Client: What surface does this nanobody cover on its target, a helix-turn-helix domain-containing protein from Clostridium perfringens?

The target sequence is: MCYKISLKNIRSYRKLKGYSQLRLAEEIGTSPATISRLENDREKAPKLDVIEQIGNVLKVSPFDLMELYEK

The starting nanobody is: ELQLVESGGGLVQAGGSLTVSCAASGRTISTYVMGWSRQAPGKERELVAGITRNGRTNYADSVKGRFTISRDNAKNTLYLQMNSLKPEDTAMYYCAAALGKSDKGDDDDDAGYWGQGTQVTVSG

Co-folded model of the target and the binder:
């Protein structure tokens, strides 16, 4: 069995906080395109420090931004 | 379409407890990340508790150890148990739901689904 990590909870918590992609990108110093790629699981090698920065801005553990699912 | 209706708010004395509920209709909540946000007069809306599809919870530091979020997928209902209430917990409490998937493209100004709110007032 193979596990995959999804970052789609970034979108979920961003929306629960009422943030646009632009606002989140500004808060962590990146582009909205980067936020979009992360939220749609299209970033090939997401950096852990970026995920930590998102968690700090959204006030959630980086662990809660991730979900494991089985392929 | 998902509709969310909060209930259970009211007046409570400091140190007391209160449970607010959020009844969902139109769709099941089982696939949503759900949360409770609150807004006091003159303040920004604050997410106080969230719960993932997998049941993992998170809490704002201001409510940790006092509030418990839970969901009952069979009843399609989200709960917030509030204990050791303080006057600073006085706010309108909103139920919210969001998906990680976008319904269409990456138009991300979609705010998700929100209820009308239920007022919690803590005196004392």
């Amino acid at each position: 069995m193979c596990y995959k990590i999804s970052l789609k909870n970034i979108r979920s918590y961003r929306k629960l906080k009422g943030y646009s992609q632009l606002r989140l990108a500004e808060e962590i110093g990146t582009s909205p395109a980067t936020i979009s790629r992360l939220e749609n699981d299209r970033e090939k090698a997401p950096k852990l420090d970026v995920i930590e920065q998102i968690g700090n801005v959204l006030k959630v553990s980086p662990f809660d931004l991730m979900e494991l699912y089985e392929k | 379409e998902l509709q969310l209706v909060e209930s259970g708010g009211g007046l409570v004395q400091a140190g007391g407890s209160l449970t607010v509920s959020c009844a969902a209709s139109g769709r099941t909540i089982s696939t949503y990340v759900m949360g409770w946000s609150r807004q006091a007069p003159g303040k920004e809306r604050e997410l106080v508790a969230g719960i993932t599809r997998n049941g993992r919870t998170n809490y704002a530091d201001s409510v940790k150890g006092r509030f418990t979020i839970s969901r009952d997928n069979a009843k399609n209902t989200l709960y917030l148990q509030m204990n050791s209430l303080k006057p600073e917990d006085t706010a309108m409490y909103y139920c919210a739901a969001a998906l990680g998937k976008s319904d269409k493209g990456d138009d991300d100004d979609d705010a998700g689904y929100w209820g009308q709110g239920t007022q919690v007032t803590v005196s004392g």

Consultant: It covers a mostly helical patch, including target Ser12, Tyr13 and Leu16, with charged residues nearby. Numbering is sequential along each chain, not by an antibody scheme. All structures and outcomes here are computed, with no experiment behind them. Each trial makes one binder substitution in the baseline, the best design so far.

Client: What does R56E do? Binder Arg56, in CDR2, forms a salt bridge with target Asp64.

Consultant: The modelled interaction gets far weaker, and no reliable pose emerges. Glutamate probably replaces attraction to Asp64 with repulsion.

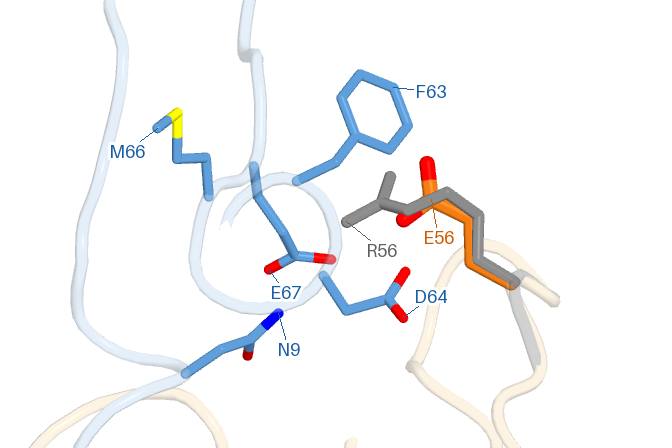
R56E laid onto the earlier pose, with the old side chain gray, the new one orange, and target residues, including Phe63 and Asp64, blue. Only one of the repeated predictions is pictured each time, with dashes for its possible hydrogen bonds; some don't hold up in repeat predictions, and the text doesn't count them.

Client: And D106Y, in CDR3, where the aspartate pairs with target Arg42?

Consultant: This variant is expected to be a far weaker binder. It cannot be placed with confidence, so the cause is uncertain; a bulky, neutral ring may not suit this acidic loop.

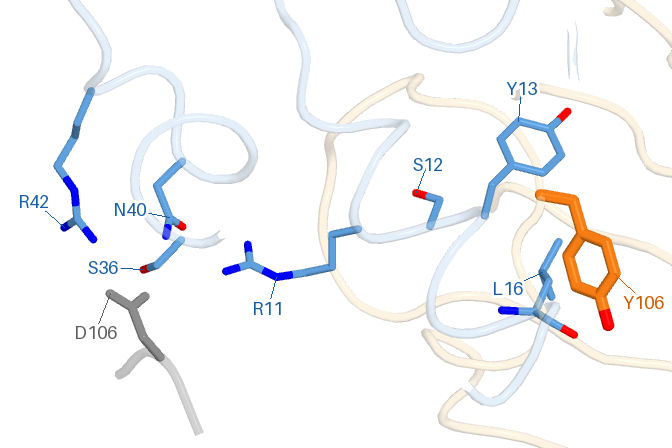
D106Y laid onto the earlier pose, with target Arg11, Asn40 and Arg42.

Client: G112L changes a CDR3 glycine that only grazes target Lys15. What follows?

Consultant: The modelled interaction gets stronger, and G112L enters the baseline. Leucine rests against Lys15, plausibly covering the hydrocarbon part of its side chain. Binder Thr52 and Asn58 gain contacts with target Asp64 and Val60, respectively, while binder Asp106 loses its salt bridge.

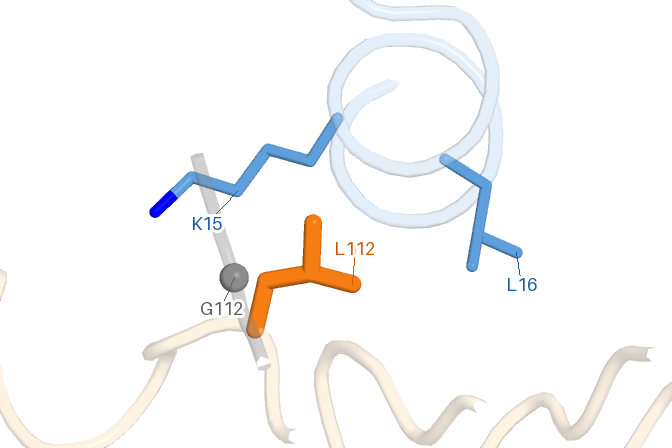
G112L beside target Lys15 and Leu16.

Client: Binder Arg56 now lies against target Phe63 while pairing with Asp64. How does R56K fare?

Consultant: A much weaker binder is expected, with no dependable pose. Positive charge alone seems insufficient; arginine's reach and flat guanidinium group may matter.

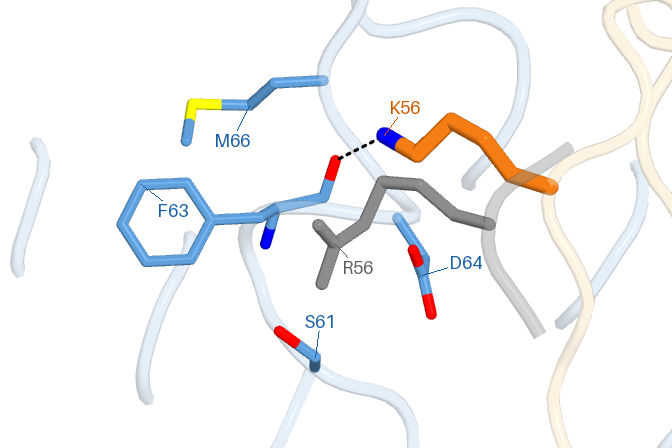
R56K near target Phe63 and Asp64.

Client: What about R56Q, replacing the same arginine at target Phe63 and Asp64?

Consultant: The modelled interaction gets far weaker. Glutamine hydrogen-bonds to the Phe63 backbone, which apparently cannot make up for the lost packing and salt bridge. Binder Thr52 also loses contact with Asp64.

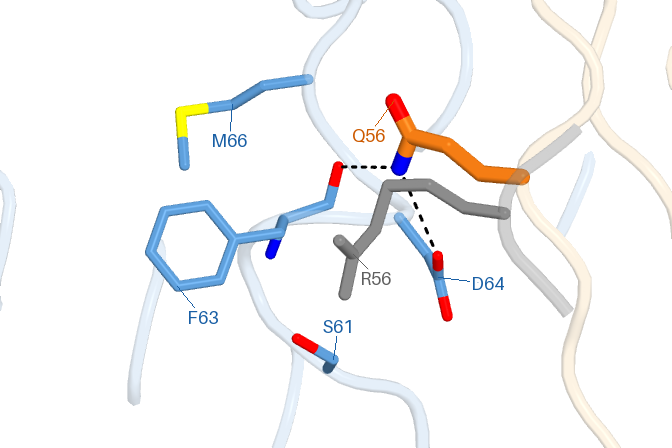
R56Q with target Ser61, Phe63 and Asp64.

Client: T52L alters a CDR2 threonine nestled against target Tyr13 and Asp64. What happens?

Consultant: It is expected to be a far weaker binder. No convincing pose appears, perhaps because leucine is too large for that space.

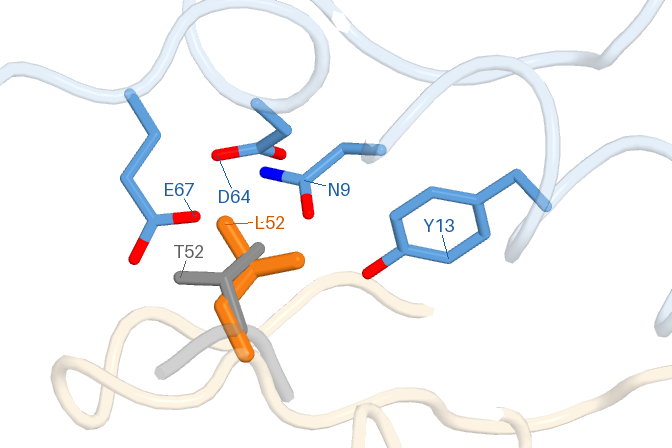
T52L near target Tyr13 and Asp64.

Client: And V33S, in CDR1, where valine contacts target Ser12 and Tyr13?

Consultant: With serine, the modelled interaction gets much weaker and the pose is uncertain. A small polar side chain probably covers this helix face poorly.

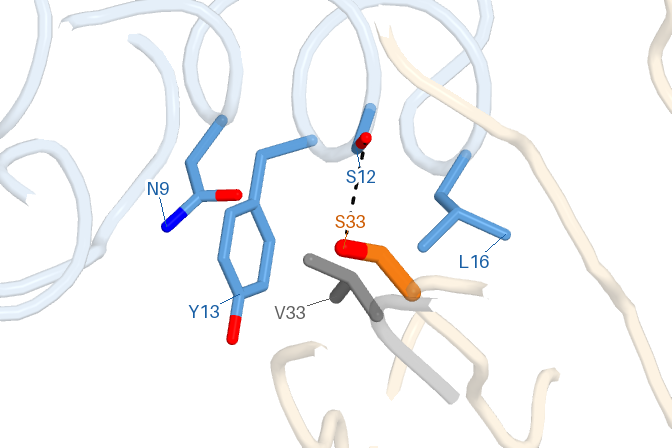
V33S with target Ser12, Tyr13 and Leu16.

Client: Binder Arg53, in CDR2, hydrogen-bonds to target Asn9 and meets target Glu67 through packing, a salt bridge and a backbone hydrogen bond. What does R53S do?

Consultant: The variant is expected to be a stronger binder and becomes the baseline. Serine keeps the backbone bond and adds another hydrogen bond to Glu67. Binder Val33 reaches target Leu16, and binder Gly100 regains a backbone hydrogen bond to target Ser12. The smaller residue may let the loops settle better, outweighing the lost salt bridge.

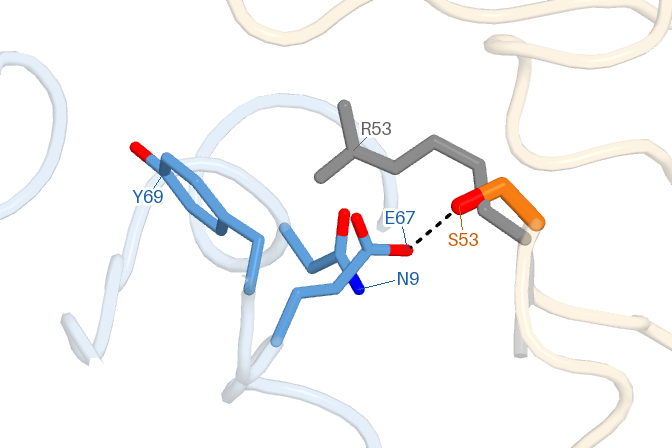
R53S near target Asn9, Glu67 and Tyr69.

Client: How does D106Y fare on this baseline, where the aspartate merely brushes target Arg11?

Consultant: Again the modelled interaction gets far weaker, without a trustworthy pose. There is no salt bridge to lose here, so direct contacts don't explain it.

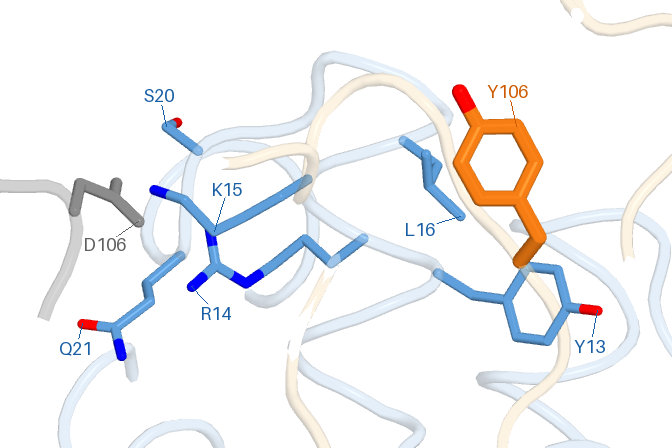
D106Y laid onto the earlier pose, with target Arg14, Lys15 and Leu16.

Client: And K101R, at a CDR3 lysine that hardly reaches target Arg11?

Consultant: The modelled interaction stays about the same, so the baseline keeps lysine. Arginine skims target residues including Lys8, Arg11 and Asp41, apparently without engaging any firmly.

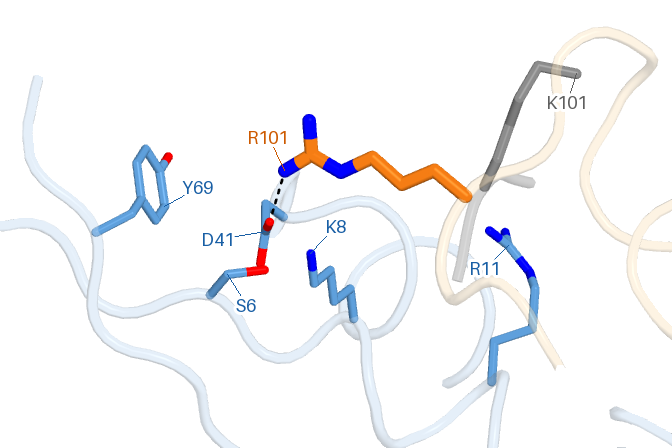
K101R with target Lys8, Arg11 and Asp41.

Client: G100Y replaces the CDR3 glycine with the backbone hydrogen bond to target Ser12. What is the result?

Consultant: It is expected to be a weaker binder. Tyrosine leans on target Lys8, and the backbone bond moves to target Arg11. Contacts also appear elsewhere, so contacts alone don't explain the decline; glycine's flexibility may matter.

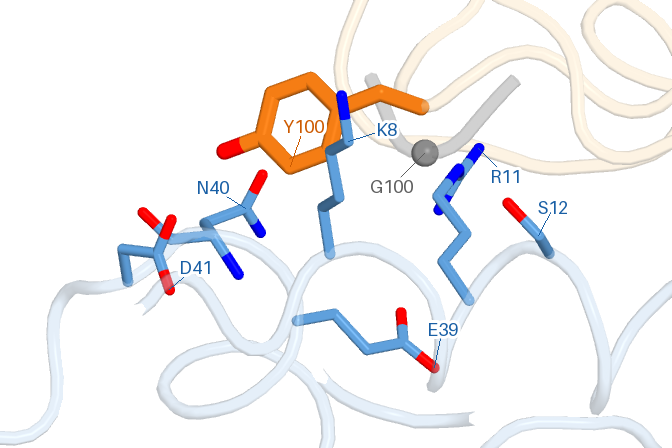
G100Y near target Lys8, Arg11 and Ser12.

Client: What about L99G next door, where leucine lightly touches target Arg11 and Ser12?

Consultant: The modelled interaction gets stronger, and the substitution is carried forward. Glycine only grazes Ser12, but the pose shifts: binder Asp107 forms a salt bridge with target Lys8, and binder Asp109 settles against target Arg11. Binder Gly100 and Ala111 lose contacts. A more flexible CDR3 may bring its acidic residues to these basic partners.

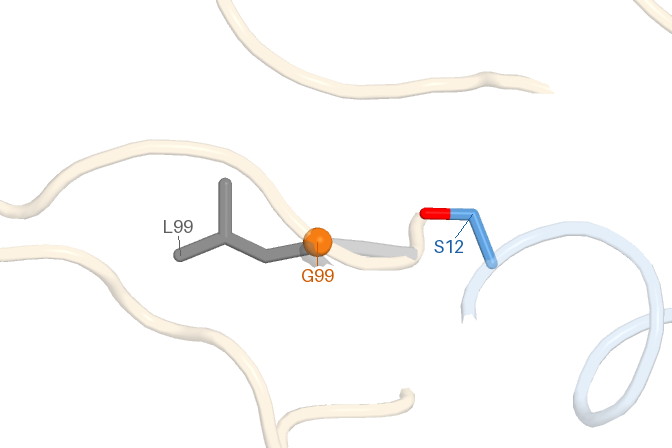
L99G beside target Ser12.

Client: N58F changes a CDR2 asparagine resting on target Val60. How does that trial go?

Consultant: A far weaker binder is expected. The ring contacts target Tyr13, Lys17 and Val60, but binder Thr52 loses Tyr13 and binder Val33 loses target Leu16. It may disrupt the central packing, despite new backbone bonds to target Glu67.

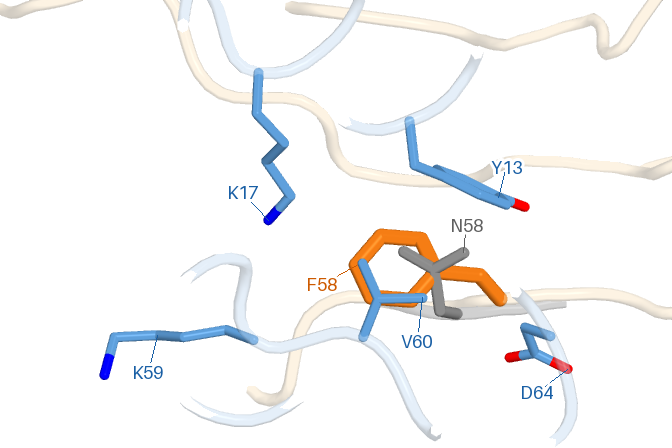
N58F with target Tyr13, Lys17 and Val60.

Client: Binder Val33 sits against target Ser12, Tyr13 and Leu16. What does V33I do?

Consultant: The modelled interaction gets weaker. Isoleucine keeps Ser12 and Tyr13 but trades Leu16 for target Asn9, suggesting that even one extra carbon spoils the fit.

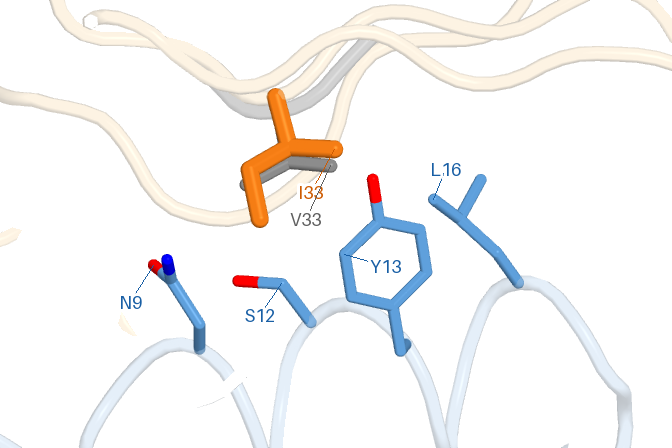
V33I near target Asn9, Ser12, Tyr13 and Leu16.

Client: And V33S on this baseline, starting from those same valine contacts?

Consultant: Once more it is expected to be a much weaker binder, lacking a reliable pose. The site seems to need both valine's size and its nonpolar character.

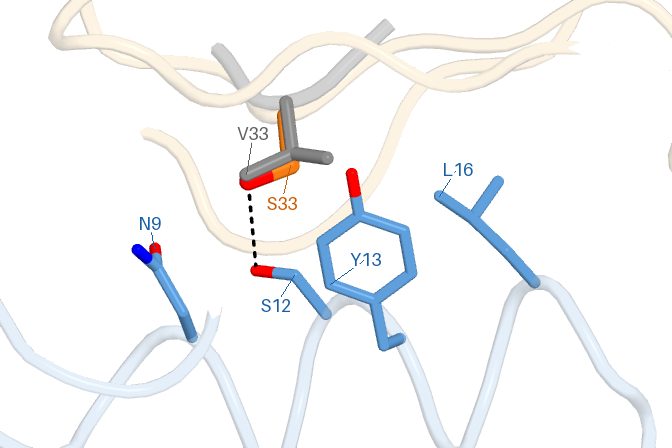
V33S beside target Ser12, Tyr13 and Leu16.

Client: What about A98W, where the CDR3 alanine lies against target Ser12 and Leu16?

Consultant: The modelled interaction gets far weaker, and no pose is convincing. Tryptophan probably cannot fit where a methyl group meets the helix.

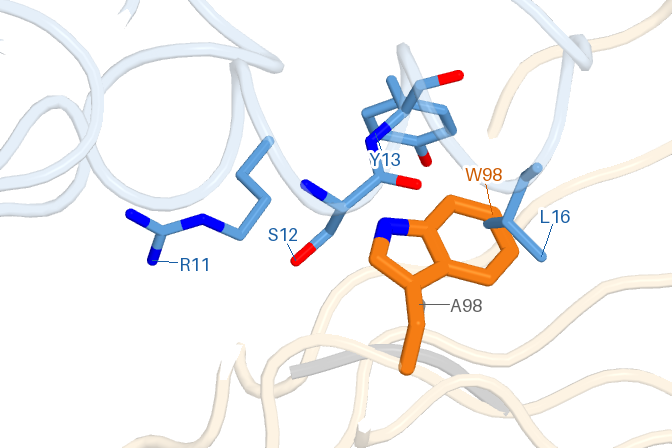
A98W laid onto the earlier pose, with target Ser12 and Leu16.

Client: How does R56F fare, given that arginine's packing with target Phe63 and salt bridge to Asp64?

Consultant: This one is expected to be a weaker binder. Phenylalanine keeps the Phe63 contact but loses the salt bridge, and binder Thr52 loses target Tyr13. A flat ring seems to do only part of arginine's job.

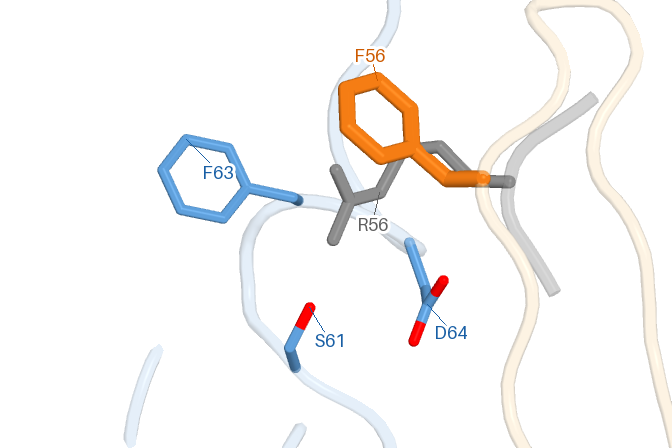
R56F near target Ser61, Phe63 and Asp64.

Client: Which design comes out best overall?

Consultant: The one carrying G112L, R53S and L99G: ELQLVESGGGLVQAGGSLTVSCAASGRTISTYVMGWSRQAPGKERELVAGITSNGRTNYADSVKGRFTISRDNAKNTLYLQMNSLKPEDTAMYYCAAAGGKSDKGDDDDDALYWGQGTQVTVSG

It is expected to be a far stronger binder than the start, though its predicted interface is only moderately confident.

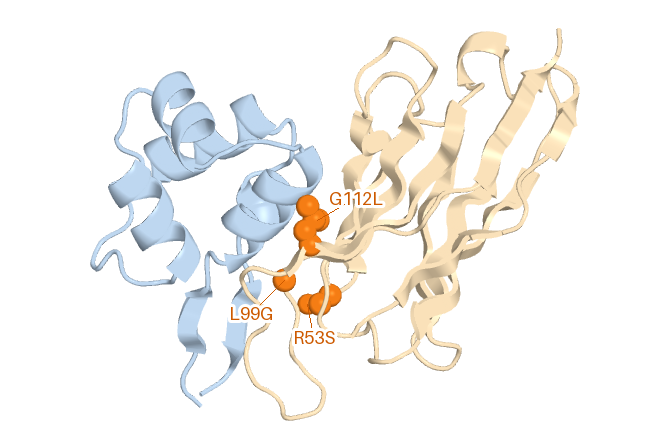
The whole final complex, with the target pale blue, the binder pale orange, and side chains that differ from the start as orange spheres.

Client: So what does this target want from a binder?

Consultant: The predictions favor compact side chains over target Ser12, Tyr13 and Leu16: binder Val33, Thr52 and Ala98. Framework Leu47 also covers that face, though no trial tests it, and binder Leu112 adds nonpolar contact with target Lys15 and Leu16.

In CDR2, they favor Arg56 for target Phe63 and Asp64, a small hydrogen-bonding Ser53 for target Glu67, and Asn58 beside target Val60. In CDR3, they favor glycines at 99 and 100 and keeping Asp106, with Asp107 and Asp109 facing the target's basic Lys8 and Arg11.

They argue against replacing binder Arg56, even with lysine, against serine or isoleucine at 33, and against bulky side chains at 52, 58, 98, 100 or 106, even where these add contacts.